The target was a thioesterase domain-containing protein from Burkholderiaceae.

Target sequence: MKLNPFIDLLGARVEVWRDGYAEIVLPVTPSLQNSGGILHGGVTAALLDSVCGLAGLFNREAGKQRVGSTLSLTLSYLEKGVGTHIVGKGYVQREGRSVFFANGEAWTDSGVLIATAQGVFSHATFAA

Starting minibinder: NFWEFAAEVLKKMSKEQLERLVRRFERMLENISEYNADSEEDEDEFREDIRKFLSLAREALAQ

Structure prediction before any mutation:
């Protein structure tokens, strides 16, 4: 399933995807940093949005895919994004039939938590 | 239960966030055909759930 071409453009890869949980790894390249060598906050936001949505979109039935949209995303930036890669971890907090709540964490390769997110997402059933 | 959880989350949102979310739910209902379901039953279920979310968001906004 093609979830987010923008995340693919950034060089990110999905490393884990299972029911209610996902991990996306994002290599940090100079183009993603500000002039001080710190990951742009917007990149961290895109990573967290994508991993939270992905966590709730795991297809459990053959031939069906969910396509979600972000209804609300609240981020808390905690530390500077410094490292060779960032790991986004997303996990569903509560899932309803049409809407789900998910939380996210962004971690550096050295184990520093740089941001958290809380999001509300819609499911969509879609035409095959 | 999920709806009690949803109501509690909505109550913690700011008035501005709630107003934006209400408008988002309203637009989703107006454009329900964009969320093409596998069946009319799936579309009806989606509409029902969004209407309930909208109701809860409006209740939270009215506080």
């Amino acid at each position: 399933m093609k979830l987010n071409p923008f995340i693919d453009l950034l060089g990110a890869r999905v490393e884990v995807w299972r029911d209610g949980y996902a991990e996306i790894v994002l290599p940090v390249t100079p183009s993603l940093q500000n002039s001080g060598g710190i990951l742009h906050g917007g990149v961290t936001a895109a990573l967290l949005d994508s991993v939270c949505g992905l966590a709730g979109l795991f297809n459990r039935e053959a031939g069906k895919q969910r396509v979600g949209s972000t209804l609300s995303l609240t981020l808390s930036y905690l530390e500077k994004g410094v490292g060779t890669h960032i790991v986004g971890k997303g996990y569903v907090q509560r899932e309803g039939r049409s809407v789900f709540f998910a939380n996210g964490e962004a971690w550096t390769d050295s184990g520093v938590l740089i941001a958290t997110a809380q999001g509300v997402f819609s499911h969509a059933t879609f035409a095959a | 239960n999920f709806w009690e959880f949803a109501a509690e989350v909505l109550k913690k949102m700011s008035k501005e966030q709630l107003e934006r979310l209400v408008r988002r739910f309203e637009r989703m209902l107006e454009n329900i055909s964009e969320y093409n379901a596998d069946s009319e039953e799936d579309e009806d279920e989606f509409r029902e759930d969004i209407r309930k979310f909208l109701s809860l968001a409006r209740e939270a906004l009215a506080q």

Every structure and every verdict on binding came from prediction, not measurement.

After the first trial put leucine in place of Phe25, the predicted affinity was much higher. Both side chains, on the binder's second helix, lay against target Leu71, but binder Asp38 now reached target Phe126 and Ala127, and binder Phe46 met target Ser122. The smaller residue may have let the binder settle more closely. This design became the incumbent, the base for further mutations until bettered.

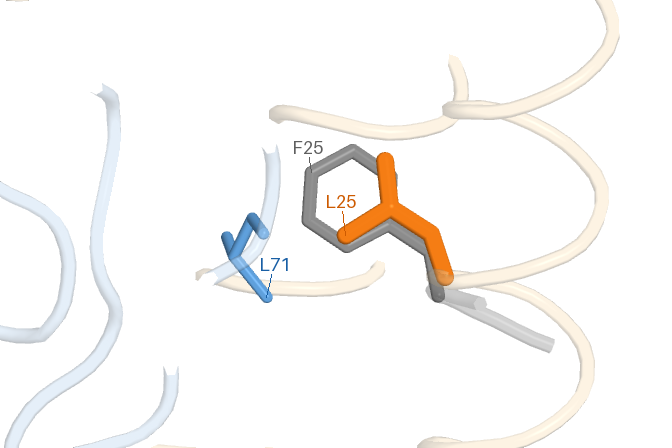
Leucine (orange, new) in place of Phe25 (gray, old), beside target Leu71 (blue). Only one of the repeated predictions is pictured each time, with dashes for its possible hydrogen bonds; the discussion ignores those that don't recur across predictions.

The second trial put threonine in place of Arg24, glutamine of Phe46, phenylalanine of Ile50 and valine of Phe53; the expected effect on affinity was strongly detrimental. Binder Phe53 had spanned target Leu71, Val99, Phe101 and Val120, whereas valine reached only Val99. Position 46 also lost packing and position 24 a hydrogen bond, losses the new phenylalanine apparently could not offset.

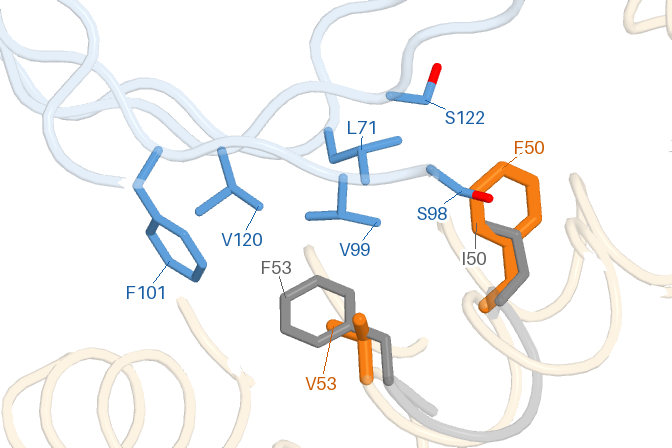
Valine in place of Phe53 and phenylalanine of Ile50, near target Val99, Phe101 and Ser122.

Following glutamine in place of Phe5, glutamine of Asn36 and lysine of Glu45, the modelled complex showed greatly impaired binding. Position 5 lost target Phe101, and a salt bridge to target Arg97 gave way to two neighbouring positive charges. Either could have been costly.

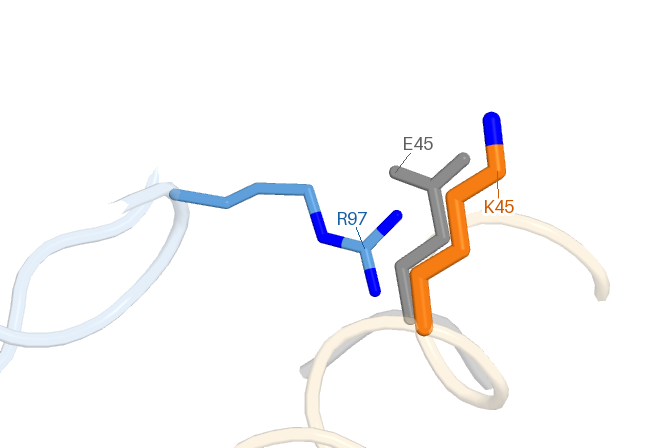
Lysine in place of Glu45, beside target Arg97.

Carrying leucine in place of Ala6, tyrosine of Leu25 and tryptophan of both Ile50 and Phe53, the binder was predicted to bind far worse than the incumbent. It moved to a patch around target Phe6, Gly42 and Val43, suggesting that the original interface could not hold so much added bulk.

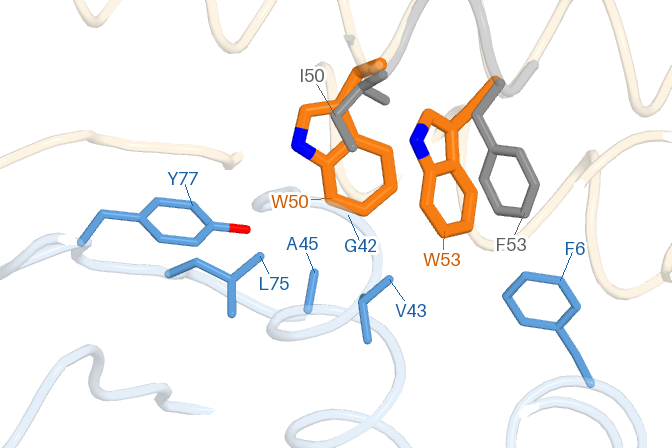
Tryptophan in place of Phe53 and Ile50, with the designs superposed near target Phe6, Gly42, Val43 and Ala45.

After lysine went in place of Phe5, histidine of Gln17 and tryptophan of Glu45, the computed affinity was much lower. The histidine added a hydrogen bond to target Ser72, but position 5 again left target Phe101, and target Arg97 lost its salt bridges to binder positions 45 and 48.

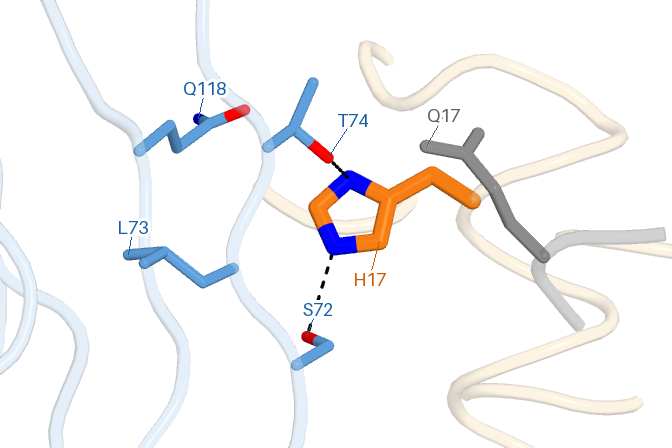
Histidine in place of Gln17, near target Ser72 and Thr74.

The sixth trial combined threonine in place of Arg24, tyrosine of Phe46 and leucine of Phe53, with a detrimental effect on predicted affinity. The tyrosine gained a hydrogen bond to target Ser122. Against that, the threonine lacked arginine's bond to the backbone of target Thr70, and the leucine touched only Val99 of the target's hydrophobic patch.

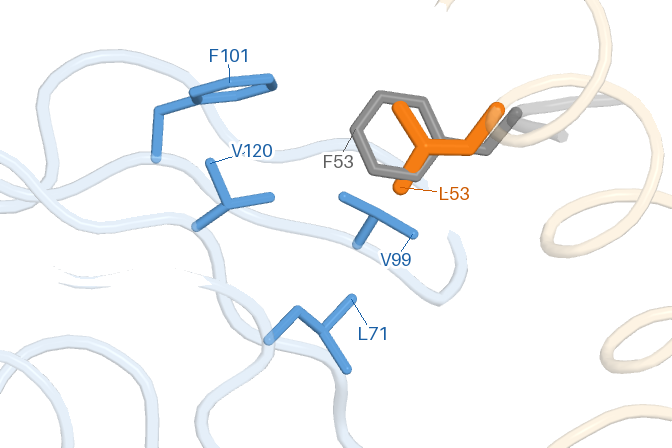
Leucine in place of Phe53, with target Leu71, Val99, Phe101 and Val120.

Following tyrosine in place of Glu48, glutamate of Ile50 and tryptophan of Phe53, predicted binding was severely impaired. No reliable arrangement of the complex emerged, so new contacts could not be read. Removing a charged partner of target Arg97 and bringing charge and bulk near target Val99 were plausible causes.

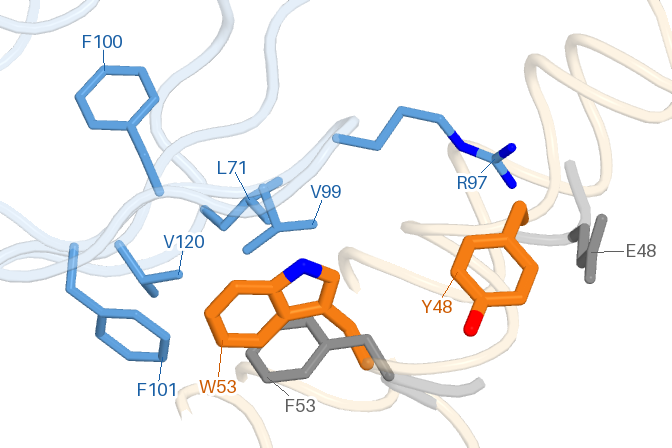
Tryptophan in place of Phe53 and tyrosine of Glu48, superposed on the earlier design near target Arg97, Val99 and Phe101.

Carrying tyrosine in place of both Phe5 and Phe53, and glycine of Asn36, the binder was expected to bind far worse than the incumbent. Both rings still met target Phe101, but position 5 lost target Gln93 and position 53 lost target Val99. Burying hydroxyl groups or loosening the loop may have mattered, since the contact changes were modest.

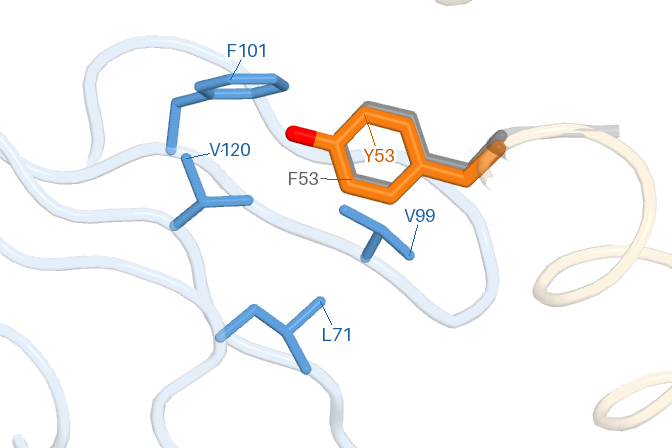
Tyrosine in place of Phe53, with target Leu71, Val99, Phe101 and Val120.

After the ninth trial put valine in place of Met13, lysine of Arg24, histidine of Glu48 and asparagine of Phe53, the modelled affinity fell sharply. Lysine preserved arginine's contacts, but histidine gave up the salt bridge to target Arg97, and the polar asparagine scarcely reached the hydrophobic patch.

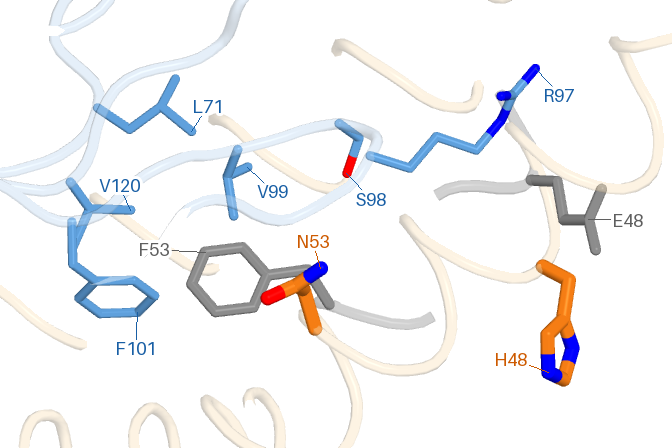
Asparagine in place of Phe53 and histidine of Glu48, near target Arg97, Val99 and Phe101.

From serine in place of Ala37, aspartate of Glu45 and leucine of Phe46, essentially no effect on affinity was expected, and the incumbent stayed. The shorter acid kept the salt bridge to target Arg97. The leucine lost the ring's packing against target Ser122, which this combination seemed to tolerate.

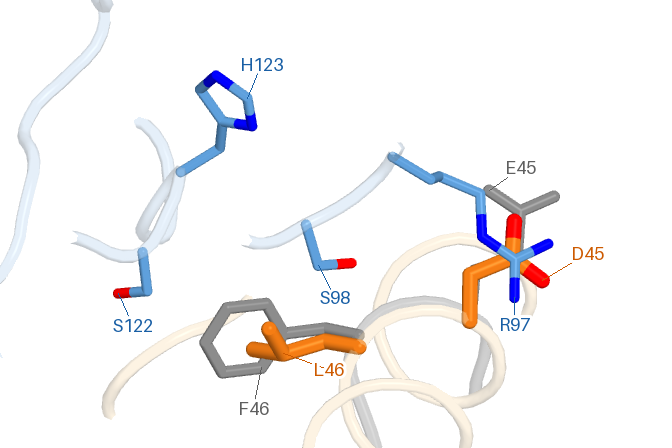
Aspartate in place of Glu45 and leucine of Phe46, near target Arg97, Ser98 and Ser122.

Following leucine in place of Phe2, asparagine of Arg24 and serine of Asp49, computed binding was greatly impaired, and the binder could not be placed with confidence. Its Phe2 had covered target Arg94, Glu95, Gly96, Val99 and Phe101, while its Asp49 had paired with target Arg97 and hydrogen-bonded to target Ser98. Two likely anchors had changed at once.

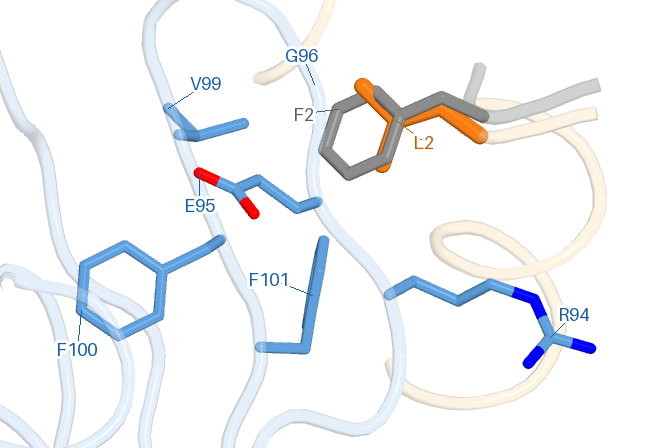
Leucine in place of Phe2, near target Arg94, Gly96, Val99 and Phe101.

Carrying alanine in place of Val9, phenylalanine of Ala37, tyrosine of Phe46 and leucine of Phe53, the binder was predicted to bind better than the incumbent, and replaced it. In the binder's loop, Phe37 rested against target Phe126, which alanine had only grazed. Binder Tyr46 hydrogen-bonded to target Ser122 and reached target Ala124, while binder Ala9 still met target Phe101. The same tyrosine and leucine had appeared in the unsuccessful sixth trial, so the difference presumably lay with position 9, position 37 or the retained Arg24.

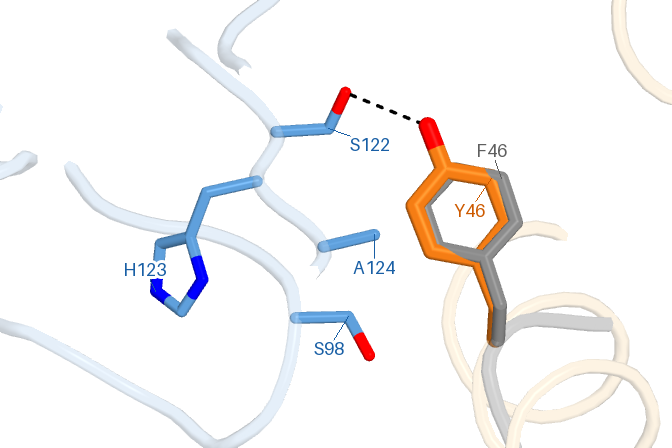
Tyrosine in place of Phe46, with target Ser98, Ser122, His123 and Ala124.

After tryptophan went in place of Phe5, threonine of Arg24, lysine of Asn36 and asparagine of Glu45, the predicted affinity was about the same, and none was kept. Tryptophan retained the old ring's partners, target Gln93, Arg94 and Phe101. Asparagine traded the salt bridge to target Arg97 for a hydrogen bond, and a new backbone bond to target Ala127 perhaps balanced the one lost at target Thr70.

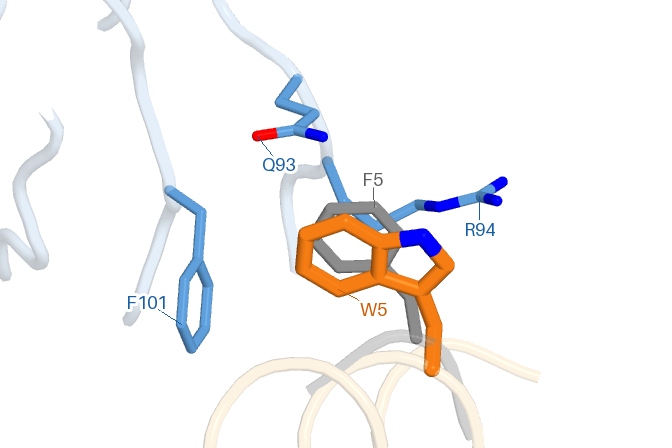
Tryptophan in place of Phe5, with target Gln93, Arg94 and Phe101.

The fourteenth trial placed tyrosine in place of Phe2, glutamine of Phe5, alanine of Leu21 and phenylalanine of Asp49; the computed effect on affinity was strongly detrimental. The binder shifted toward target Leu9, Leu10 and Ser31, leaving its positions 5 and 21 without stable contacts. Its hold on target Phe101, Leu71 and Arg97 had probably weakened all at once.

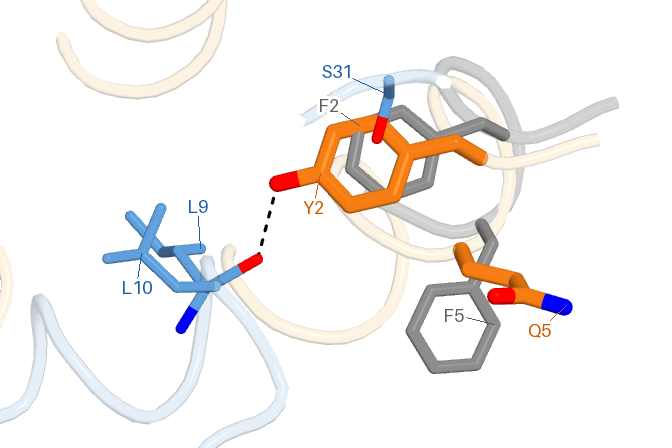
Tyrosine in place of Phe2 and glutamine of Phe5, with the designs superposed near target Leu9, Leu10 and Ser31.

Following tryptophan in place of Phe5, threonine of Arg24, glutamate of Asp38 and glutamine of Lys52, the modelled complex showed roughly unchanged binding, and the incumbent stood. Tryptophan again kept the same partners. Position 38 exchanged a salt bridge to target Lys64 for packing against target Ala127, and position 52 had no lasting contact either way.

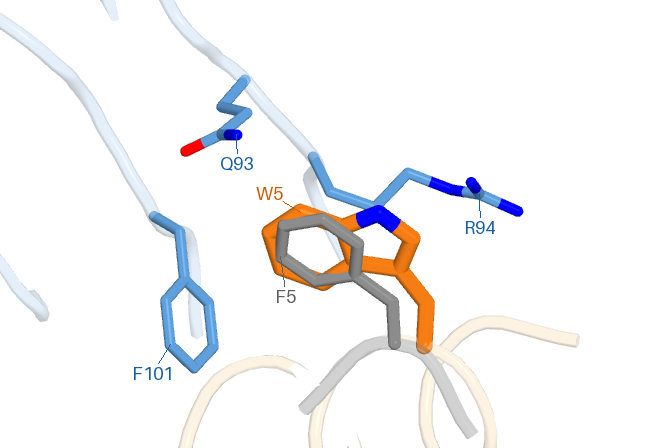
Tryptophan in place of Phe5, beside target Gln93, Arg94 and Phe101.

Carrying tryptophan in place of Phe5, proline of Asn36 and alanine of Asp38, the binder was expected to bind better than the incumbent, and all three mutations were kept. Its Pro36 and Ala38 both lay against target Phe126 and formed backbone-to-backbone hydrogen bonds with target Ala127 and Thr125, respectively. Since the tryptophan had twice appeared without a net gain, this closer pairing of loop and strand was the likelier cause, although no trial isolated it.

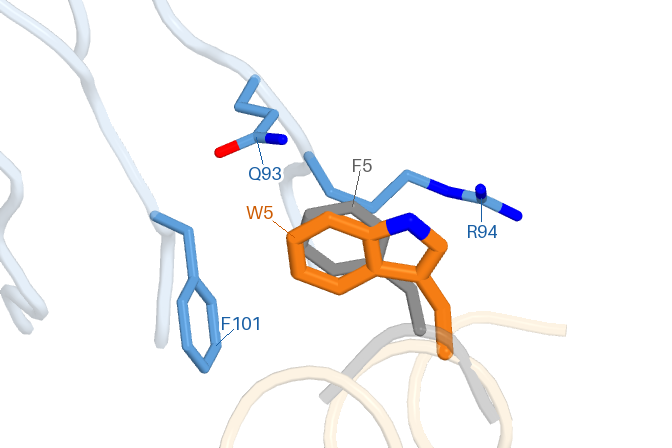
Tryptophan in place of Phe5, near target Gln93, Arg94 and Phe101.

After asparagine went in place of Phe2, isoleucine of Arg24, methionine of Phe37 and leucine of Ile50, the predicted affinity was much lower. Methionine still met target Ala124 and Phe126, but isoleucine lost the bond to target Thr70. Asparagine kept none of the broad contacts of binder Phe2, probably the heaviest loss.

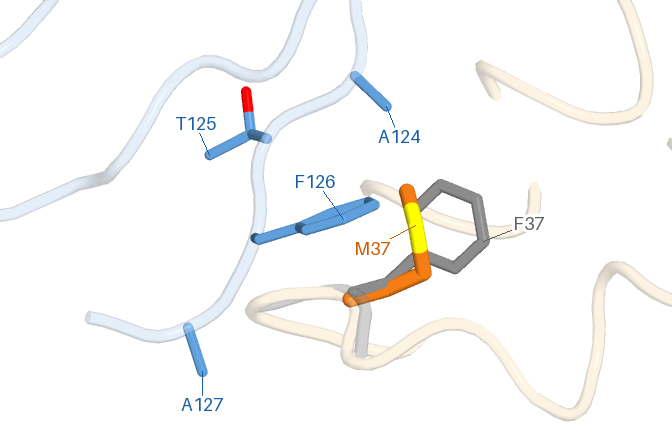
Methionine in place of Phe37, near target Ala124 and Phe126.

Tyrosine in place of Asp42, on the third helix, had no appreciable effect on expected affinity and was not adopted. The ring kept contact with target Thr125 and added target Lys64, apparently to little advantage.

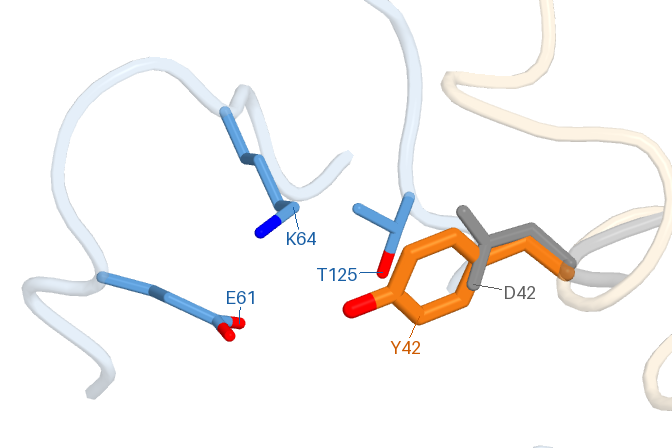
Tyrosine in place of Asp42, with target Glu61, Lys64 and Thr125.

The best design came from the sixteenth trial, with a confidently modelled interface and far better predicted binding than the start. It had acquired Trp5, Ala9, Leu25, Pro36, Phe37, Ala38, Tyr46 and Leu53.

Final sequence: NFWEWAAEALKKMSKEQLERLVRRLERMLENISEYPFASEEDEDEYREDIRKLLSLAREALAQ

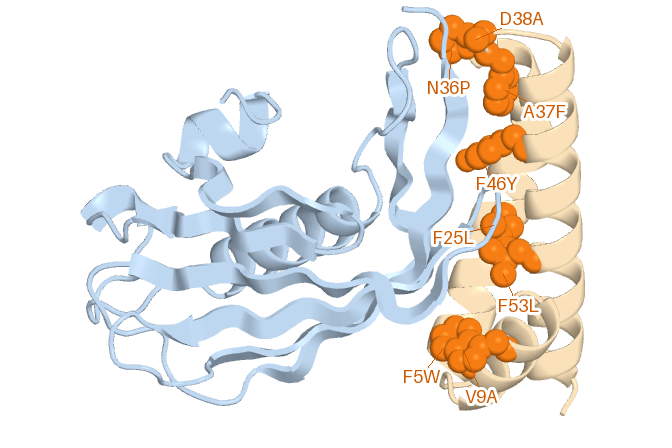
The final complex, with the target pale blue, the binder pale orange and the mutated side chains as orange spheres.

The predictions favored nonpolar cover for the target's strands: phenylalanine at binder position 2 and phenylalanine or tryptophan at 5, around target Arg94 and Phe101, and leucines at 21 and 25 against target Leu71. Only binder Leu25 brought a gain when tested alone. They also favored acids at binder positions 45, 48 and 49 around target Arg97, and a proline, phenylalanine and alanine at 36 to 38 along target Phe126. Tyrosine at binder position 46 and leucine at 53 suited one combination but not another. Always in company with other mutations, the predictions disfavored losing the ring at binder position 2 or 5, positive charge at 45, polar residues or tryptophan at 53, and added bulk across the hydrophobic face.